# Mutating a nanobody against antibiotic biosynthesis monooxygenase

This site on antibiotic biosynthesis monooxygenase from Gammaproteobacteria poses a problem of mixed chemistry. Nonpolar side chains lie among charges of both signs, on a surface that runs from helices to a strand with accessible backbone groups. All structures and binding effects described here are computed and, however plausible, remain unmeasured predictions.

Target sequence: MIIVHGIIPIKAAQRDKALDLARVMSEATQTEDGCISYEFYVGLRDPNTLILLQEWENMEALAGHLRTDHMRVFLDELPNVLAGQVMTRRYAVQAEPEPAKETGSPPPIIH

Starting nanobody: EVQLVESGGGLVQAGGSLRLSCVASGIASISYMMAWYRQPPGNERDWVATIFVRGAVYADSVKGRFTVSRDNAKNTLYLQMNSLEPEDTATYYCWDTLLDIWGQGTLVTVSS

The predicted pose of the binder on its target:
Amino acid sequence: MIIVHGIIPIKAAQRDKALDLARVMSEATQTEDGCISYEFYVGLRDPNTLILLQEWENMEALAGHLRTDHMRVFLDELPNVLAGQVMTRRYAVQAEPEPAKETGSPPPIIH
Amino acid sequence: EVQLVESGGGLVQAGGSLRLSCVASGIASISYMMAWYRQPPGNERDWVATIFVRGAVYADSVKGRFTVSRDNAKNTLYLQMNSLEPEDTATYYCWDTLLDIWGQGTLVTVSS
């Protein structure tokens, strides 16, 4: 599973446009193969900072997302509403092959 | 595996020009959103420029002197640096902003 975390500062004067772009992008992205979740959030301390949290099944799904027409349209409009640099972090999360090995009562030996 | 490799760094005199390249491999095309950063000796990485589908945004310190461009057929991002100053001395990195993948960097030294 791939997690991508984005921090997107937006211009106060363009906030409504930025939220509209984010909504359209989210709706289109959630229909993509291998998209587990794709959501924008607004910062509590700074409501002009968008947080984007993405979960993808694998790198192939993420790479496919980057080539979509809705990504191209989003990134064509994004510069008009940005107040600063977009920051991103990508995490590869690997579930254990047998996550059920703790479904039994955890014995003291694990301590 | 996706990799970014910068090249074109070197020693140049103040007022000179240099063109950096960043070649992507292991991916069909470079991302629609790519960036250049630089790390001056003993300092943090500073943002230089970001290129989008049809435009670019620049840090104030490089506006009018630096130009970012791309060649999608060659999977290559460019940074054209003109009117170089000693303060531009840094290791320059390309960043695939969408994949969060960094190149290894290329050193630019501007002498007075």
């Amino acid at each position: 599973m791939i997690i991508v975390h984005g921090i997107i500062p937006i211009k106060a004067a363009q906030r409504d446009k930025a939220l509209d772009l984010a909504r359209v992008m989210s709706e289109a992205t959630q229909t993509e193969d291998g998209c587990i979740s794709y959501e924008f959030y607004v910062g509590l301390r700074d409501p002009n900072t968008l947080i984007l949290l993405q979960e993808w099944e694998n790198m192939e799904a993420l790479a496919g997302h980057l080539r979509t027409d809705h990504m191209r349209v989003f990134l064509d409009e994004l510069p008009n509403v940005l107040a600063g640099q977009v920051m991103t972090r990508r995490y590869a999360v690997q579930a254990e092959p047998e996550p059920a090995k703790e479904t039994g009562s955890p014995p003291p030996i694990i301590h | 595996e996706v990799q970014l490799v910068e090249s074109g760094g070197g020693l140049v005199q103040a007022g000179g020009s240099l063109r950096l390249s960043c070649v992507a491999s292991g991916i069909a095309s470079i991302s629609y959103m790519m960036a250049w950063y630089r790390q001056p000796p003993g300092n943090e990485r500073d943002w230089v420029a970001t290129i989008f589908v049809r435009g670019a945004v620049y840090a104030d310190s490089v506006k009018g002197r630096f130009t970012v461009s791309r060649d999608n057929a060659k999977n290559t991002l460019y940074l054209q640096m003109n009117s170089l100053e000693p303060e531009d001395t840094a290791t320059y990195y390309c960043w695939d902003t969408l994949l969060d993948i960094w190149g290894q960097g290329t050193l630019v030294t501007v002498s007075s």

Numbering is sequential along each chain and follows no antibody scheme. Every mutation is in the nanobody, and each mutant is compared with the baseline, the best design up to that point.

Initially, the nanobody's CDR1 and CDR2 loops meet the target around Arg72, Leu75 and Pro79. CDR3 reaches target Leu66 and follows the strand from Met87 to Arg90.

## Gly55 to Ile

Gly55, in CDR2, has no persistent contact with the target. With Ile here, predicted affinity decreases sharply, and no reliable bound arrangement emerges. The contacts offer no explanation, but the loop may need glycine's small size or backbone freedom.

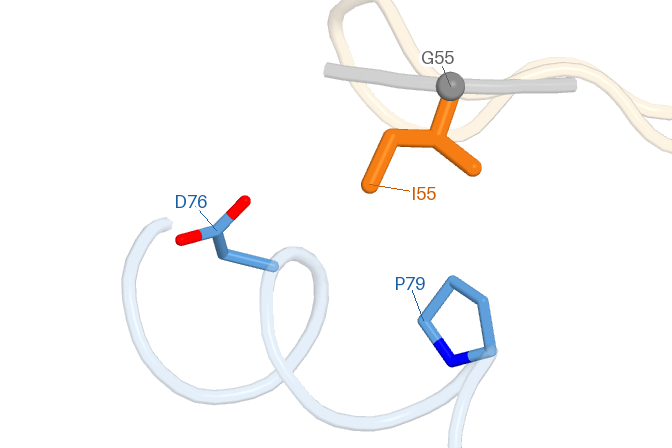
Gly55 to Ile, overlaid on the earlier pose near target Asp76 and Pro79, with the old side chain gray, the new one orange and target residues blue. Only one of the repeated predictions is pictured each time, with dashes for its possible hydrogen bonds; only those that persist from model to model count as bonds in the text.

## Tyr32 to Val

Tyr32, in CDR1, rests against target Arg72 and Leu75. The Val mutant ranks lower. Val32 only grazes Leu75, and the nanobody's Val53 also loses its helix contacts, suggesting that the larger ring both covers the helix and supports CDR2.

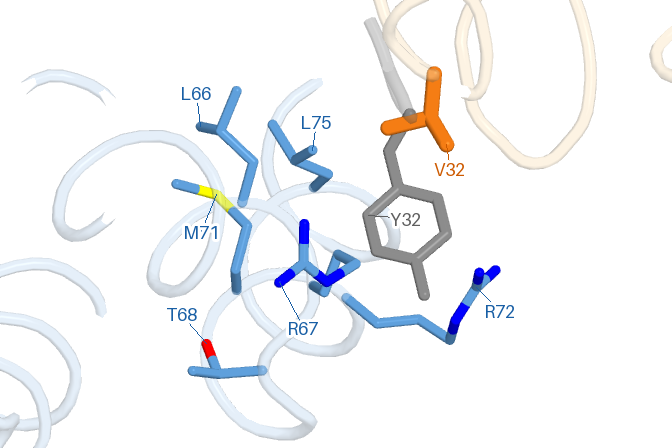
Tyr32 to Val, with target Leu66, Met71, Arg72 and Leu75.

## Phe52 to Leu

Phe52, in CDR2, contacts target Pro79 and Leu82. Replacing it with Leu is predicted to impair binding. Leu52 keeps Pro79 but loses Leu82, probably because it cannot span this nonpolar patch as the ring does.

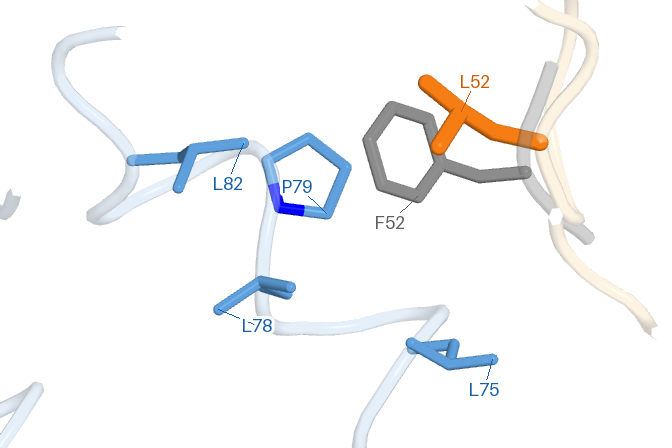
Phe52 to Leu, with target Leu75, Leu78, Pro79 and Leu82.

## Thr97 to Ile

Thr97, in CDR3, forms a backbone hydrogen bond to target Thr88. Ile is predicted to be advantageous and enters the baseline. It keeps that bond and adds contact with target Val86. Both residues are β-branched, so the mutation likely preserves the backbone shape while burying more nonpolar surface.

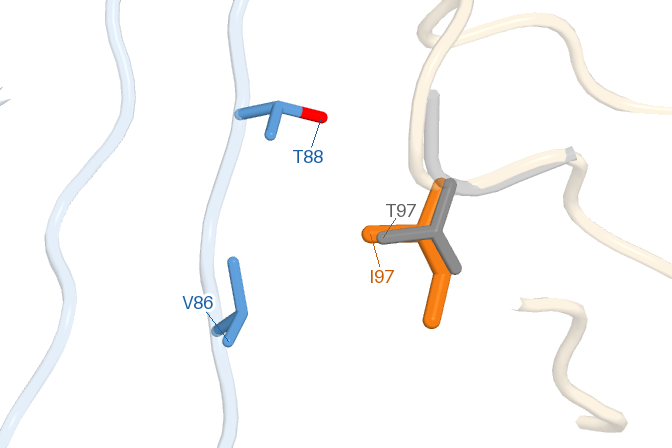
Thr97 to Ile, with target Val86 and Thr88.

## Val53 to Pro and Leu99 to Ile

Val53, in CDR2, now touches target Leu75 and Asp76. Leu99, in CDR3, contacts target Leu62 and Leu66 and makes a backbone hydrogen bond to Arg90. Predicted affinity increases, and both mutations are carried forward.

Pro53 lies against Arg72 and Leu75, Ile99 retains the leucine's contacts, and the nanobody's Tyr32 gains target Met71. Proline may stiffen CDR2 in a suitable shape, but neither mutation can be credited separately.

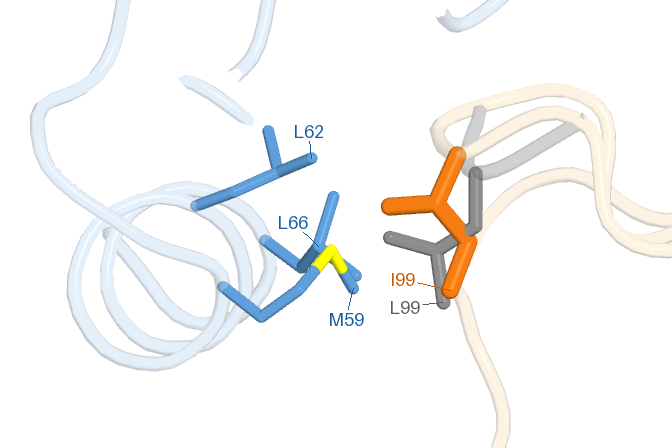
Leu99 to Ile, with target Met59, Leu62 and Leu66.

## Asp100 to Trp

Asp100, in CDR3, lies along target Thr88, Arg89 and Arg90 and hydrogen-bonds to the Arg90 backbone. The Trp mutant is predicted to bind more weakly. Trp100 touches the same residues without that bond, while the nanobody's Ile97 loses its Val86 contact and its bond to Thr88. Bulk apparently cannot replace a small acidic group beside the arginines.

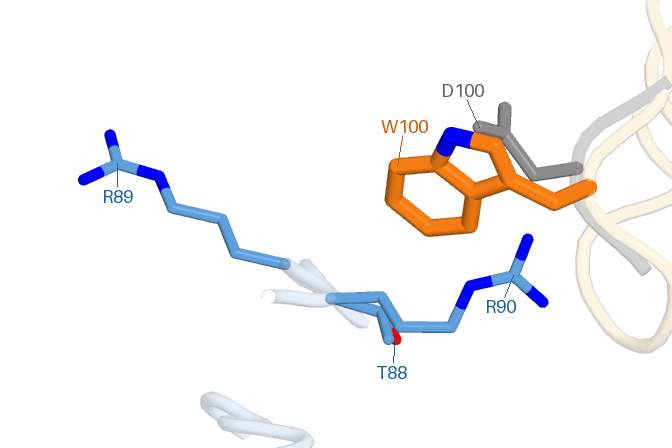
Asp100 to Trp, with target Thr88, Arg89 and Arg90 and the old binder overlaid on the new pose.

## Pro53 to Thr

Pro53 sits against target Arg72 and Leu75. With Thr in its place, the design ranks lower. Thr53 hydrogen-bonds to target Asp76 but loses Arg72, and Tyr32 loses target Met71. The new bond seems a poor exchange for proline's nonpolar fit.

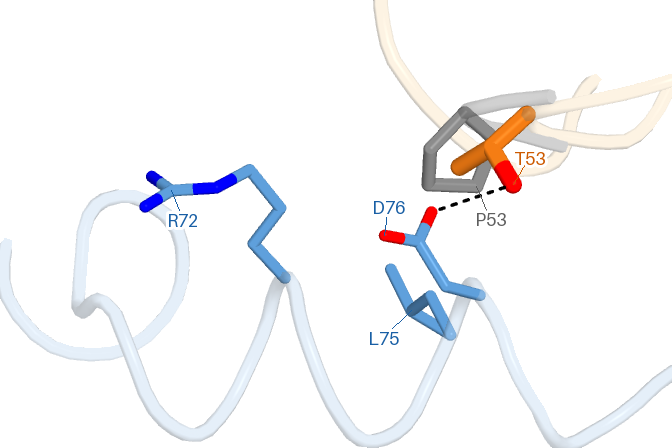
Pro53 to Thr, with target Arg72, Leu75 and Asp76.

## Thr50 to Arg

Thr50, in CDR2, makes only slight contact with target Gln85. Arg is predicted to impair binding, even though it lies against Gln85 and hydrogen-bonds to it. The contacts do not explain this result; partly burying a charge is one possible cost.

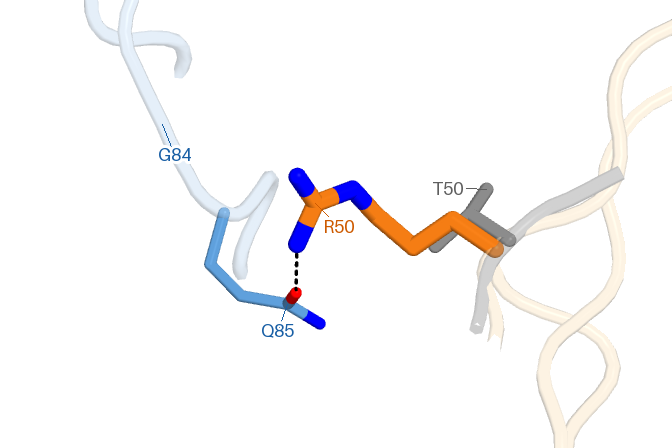
Thr50 to Arg, with target Gly84 and Gln85.

## Ile27 to Tyr and Ser31 to Asp

In CDR1, Ile27 brushes target Leu66 and Arg67, and Ser31 brushes Leu66. The pair of mutations is predicted to be tolerated, ranking about level with the baseline, and is not kept.

Tyr27 finds no lasting partner, while Asp31 forms a salt bridge with target Arg72. The nanobody's Tyr32 trades target Met71, Arg72 and Leu75 for Leu66, so gains and losses may cancel.

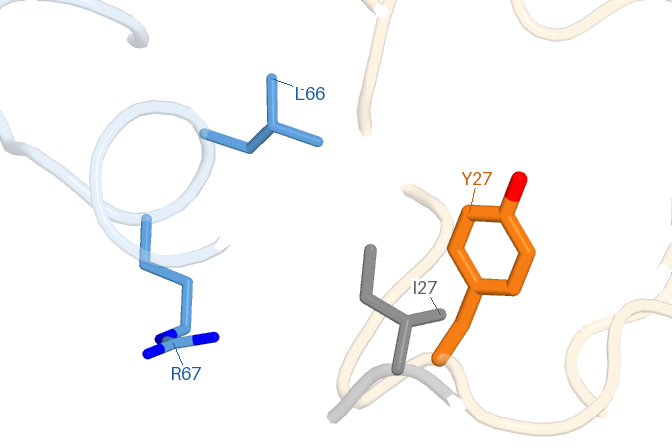
Ile27 to Tyr, with target Leu66 and Arg67.

## Tyr32 to Phe and Asp100 to Arg

Tyr32 covers target Met71, Arg72 and Leu75, and Asp100 bonds to the target's Arg90 backbone. Predicted affinity decreases for this mutant.

The pose shifts, Phe32 lacks the Met71 contact, and Ile97 loses its bond to target Thr88. Arg100 hydrogen-bonds to Thr88 but places a positive charge near Arg90. Repulsion is a plausible contributor, although the two mutations are not separated.

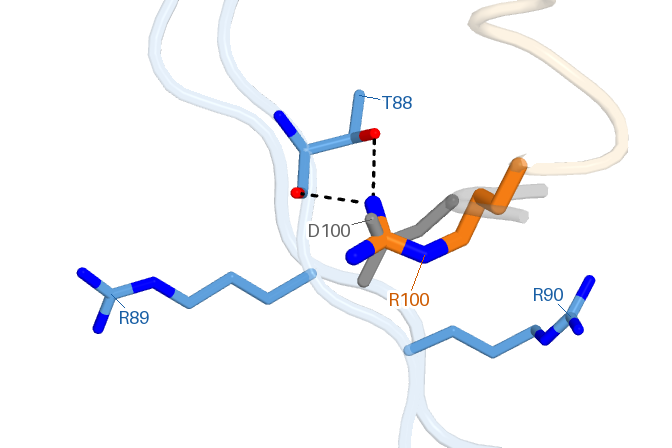
Asp100 to Arg, with target Thr88, Arg89 and Arg90.

## Tyr32 to Asn and Thr50 to Ile

Tyr32 spans target Met71, Arg72 and Leu75, whereas Thr50 only skims Gln85. Together, the replacements are predicted to be damaging. Asn32 retains only Leu75, and Ile50 remains marginal. Reduced helix coverage would fit the Val32 result, though Ile50 may contribute.

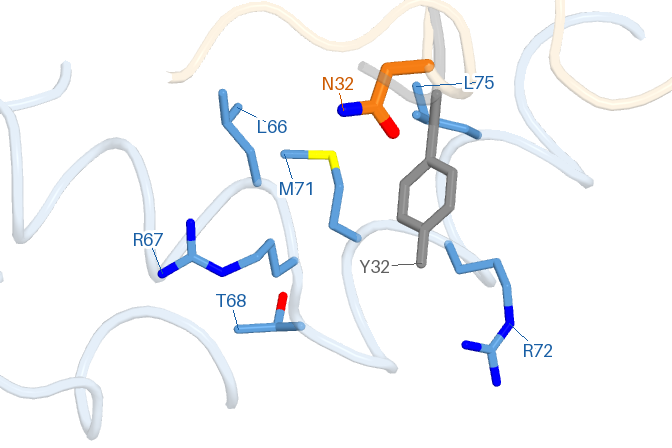
Tyr32 to Asn, with target Leu66, Met71, Arg72 and Leu75.

## Tyr32 to Glu and Trp95 to Tyr

Tyr32 contacts the same helical patch, and Trp95, in CDR3, rests on target Met87. This mutant ranks lower.

Glu32 touches only Leu75 and forms no salt bridge with Arg72. Tyr95 exchanges the Met87 contact for a hydrogen bond to the target's Thr88 backbone. Lost nonpolar contact at either position could be responsible.

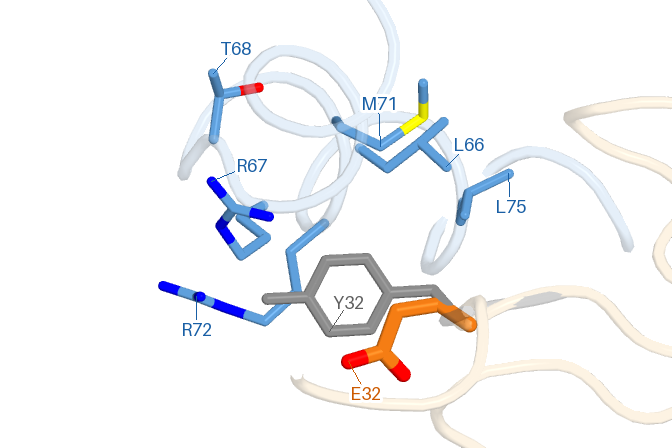
Tyr32 to Glu, with target Leu66, Met71, Arg72 and Leu75.

## Ser29 to Gln and Ile101 to Lys

Ser29, in CDR1, lightly touches target Arg67, and Ile101, in CDR3, lies against target Arg90. The mutant is predicted to bind far more weakly. Neither new residue holds a contact. Lys101 is the likelier cause, since it swaps a nonpolar partner of Arg90 for a like charge, but it is not tested alone.

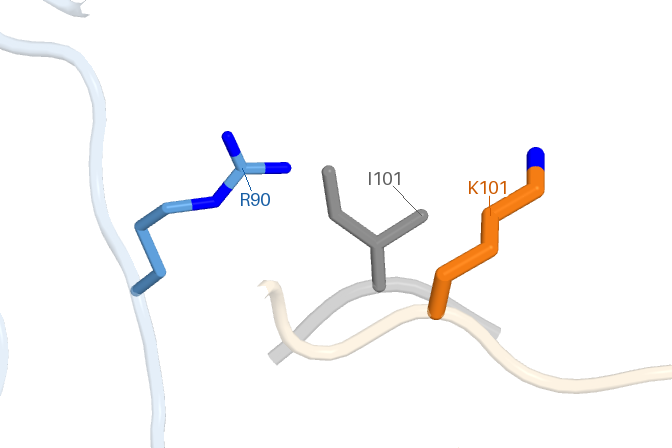
Ile101 to Lys, with target Arg90.

## Thr50 to Arg and Ile101 to Gly

Thr50 is at the edge of target Gln85, and Ile101 contacts target Arg90. Predicted affinity decreases steeply, and the complex has no dependable modelled pose. Arg50 alone costs less against the same baseline, which implicates Gly101 in the additional loss. Removing the side chain may both uncover Arg90 and loosen CDR3.

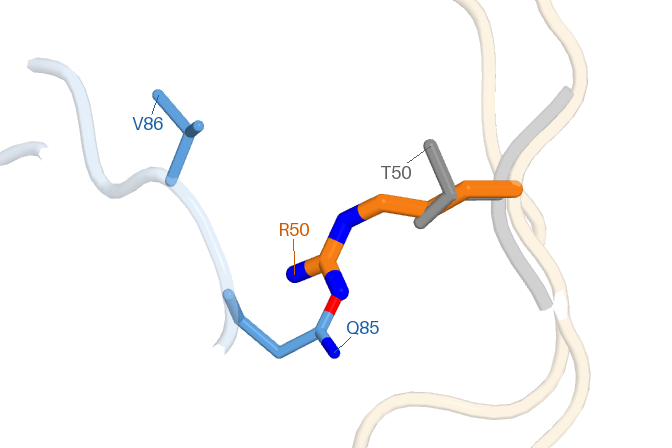
Thr50 to Arg, overlaid on the earlier pose near target Gln85 and Val86.

## Pro53 to Asp

Pro53 contacts target Arg72 and Leu75. Asp here is predicted to be severely damaging. It loses both contacts and sits close to target Asp76, so charge repulsion probably compounds the lost packing.

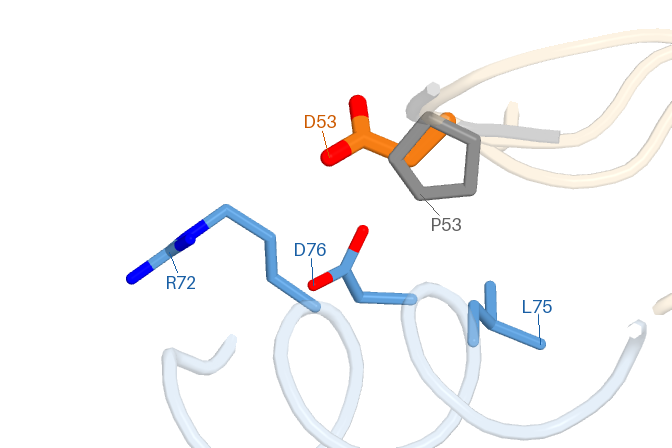
Pro53 to Asp, with target Arg72, Leu75 and Asp76.

## Asp100 to Leu

Asp100 touches target Thr88, Arg89 and Arg90, bonding to the backbone of the last. The Leu mutant ranks lower. Leu100 loses Arg89 and the hydrogen bond, and Ile97 again loses its bond to Thr88. Trp, Arg and Leu all share these missing bonds, suggesting that Asp100 helps align CDR3 with the strand in this baseline.

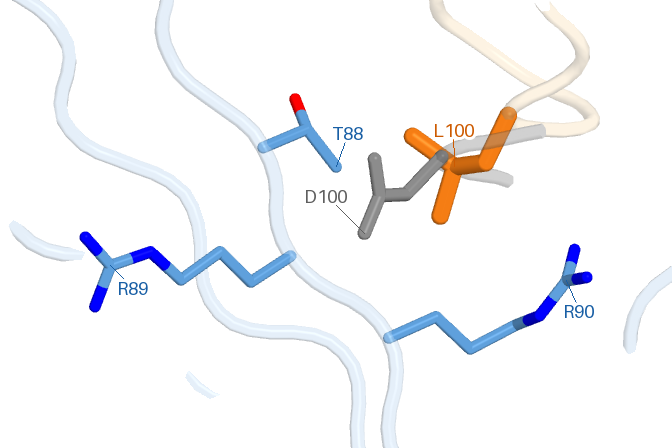
Asp100 to Leu, with target Thr88, Arg89 and Arg90.

## Pro53 to His

The Pro53 ring meets target Arg72 and Leu75. His is predicted to impair binding greatly. It touches and hydrogen-bonds to target Asp76 but engages neither original partner. As with Thr and Asp, a polar side chain appears unable to reproduce proline's fit against the helix.

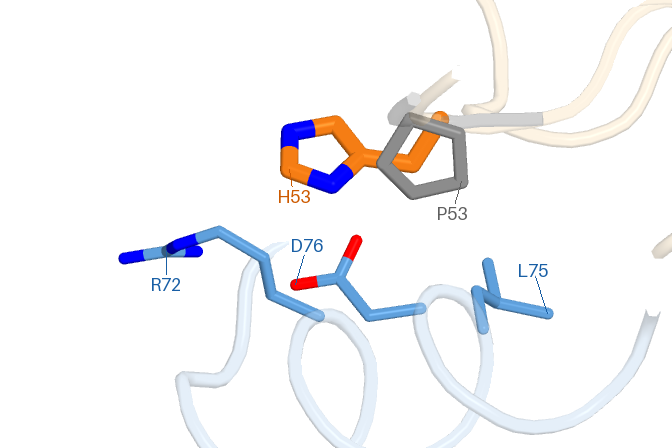
Pro53 to His, with target Arg72, Leu75 and Asp76.

## Ile99 to Gln

Ile99 contacts target Leu62 and Leu66 and forms a backbone hydrogen bond to Arg90. Gln is predicted to improve binding and is carried forward.

Gln99 itself only brushes Arg90, and the pose shifts. The nanobody's Trp47 gains target Gly84, Phe52 gains Leu78 and Val57 gains Pro79, while Tyr32 loses Met71, Met33 loses Leu75 and Ile97 loses Val86. The benefit may come from this reseating. However, the same gains appear in the lower-ranking Arg100 and Leu100 mutants, so they are not a full explanation.

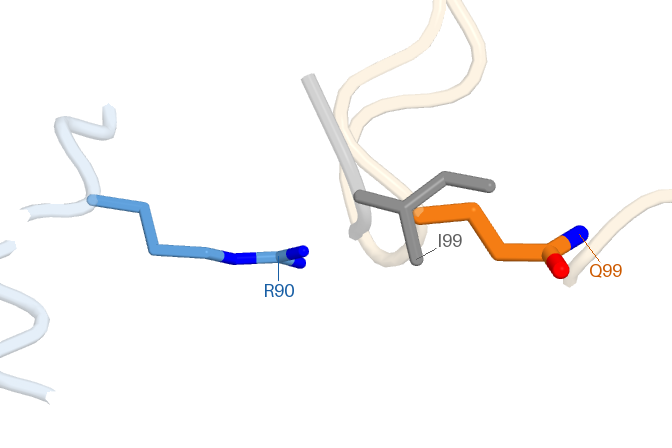
Ile99 to Gln, with target Arg90 and the old binder overlaid on the new pose.

## The resulting design

The best design carries Val53 to Pro, Thr97 to Ile and Leu99 to Gln, the last by way of Ile. It ranks far higher than the starting nanobody, and its predicted interface is well defined.

Final nanobody: EVQLVESGGGLVQAGGSLRLSCVASGIASISYMMAWYRQPPGNERDWVATIFPRGAVYADSVKGRFTVSRDNAKNTLYLQMNSLEPEDTATYYCWDILQDIWGQGTLVTVSS

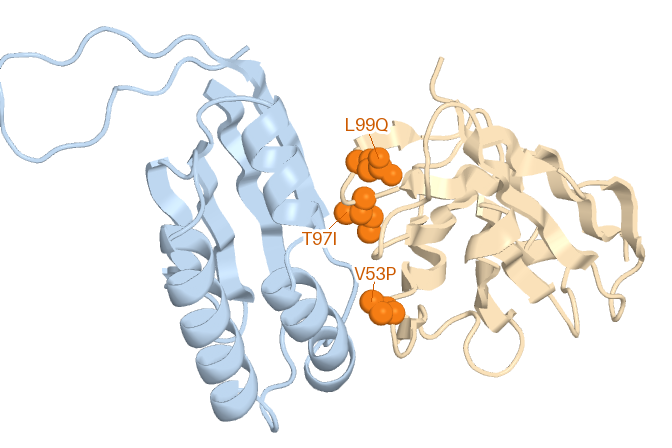
The final complex, with the target pale blue, the nanobody pale orange and side chains that differ from the start shown as orange spheres.

## What the target wants from a binder

The predictions favor nonpolar coverage of the target's helical surface. Target Arg72 and Leu75 suit a large ring at nanobody position 32 and a compact nonpolar residue at 53, here Tyr and Pro. Phe52 spans target Leu78, Pro79 and Leu82, assisted by Val57, and Arg54 supplies a salt bridge to target Asp76.

Elsewhere in the final model, framework Tyr37 and Trp47 meet target Gln85, Leu98 contacts Leu66, and Ile97 contacts Thr88. Ile ranks above Thr at 97, and polar Gln above Ile at 99, the latter with a changed pose. Keeping Gly55, Asp100 and Ile101 is also favored, although that evidence comes from earlier baselines and, for Ile101, only from paired mutations.

The predictions argue against smaller side chains at 32 and 52, polar or acidic ones at 53, Arg at 50, and probably positive charge near target Arg90. An added hydrogen bond alone is a poor guide here: several mutants gain one and still rank lower.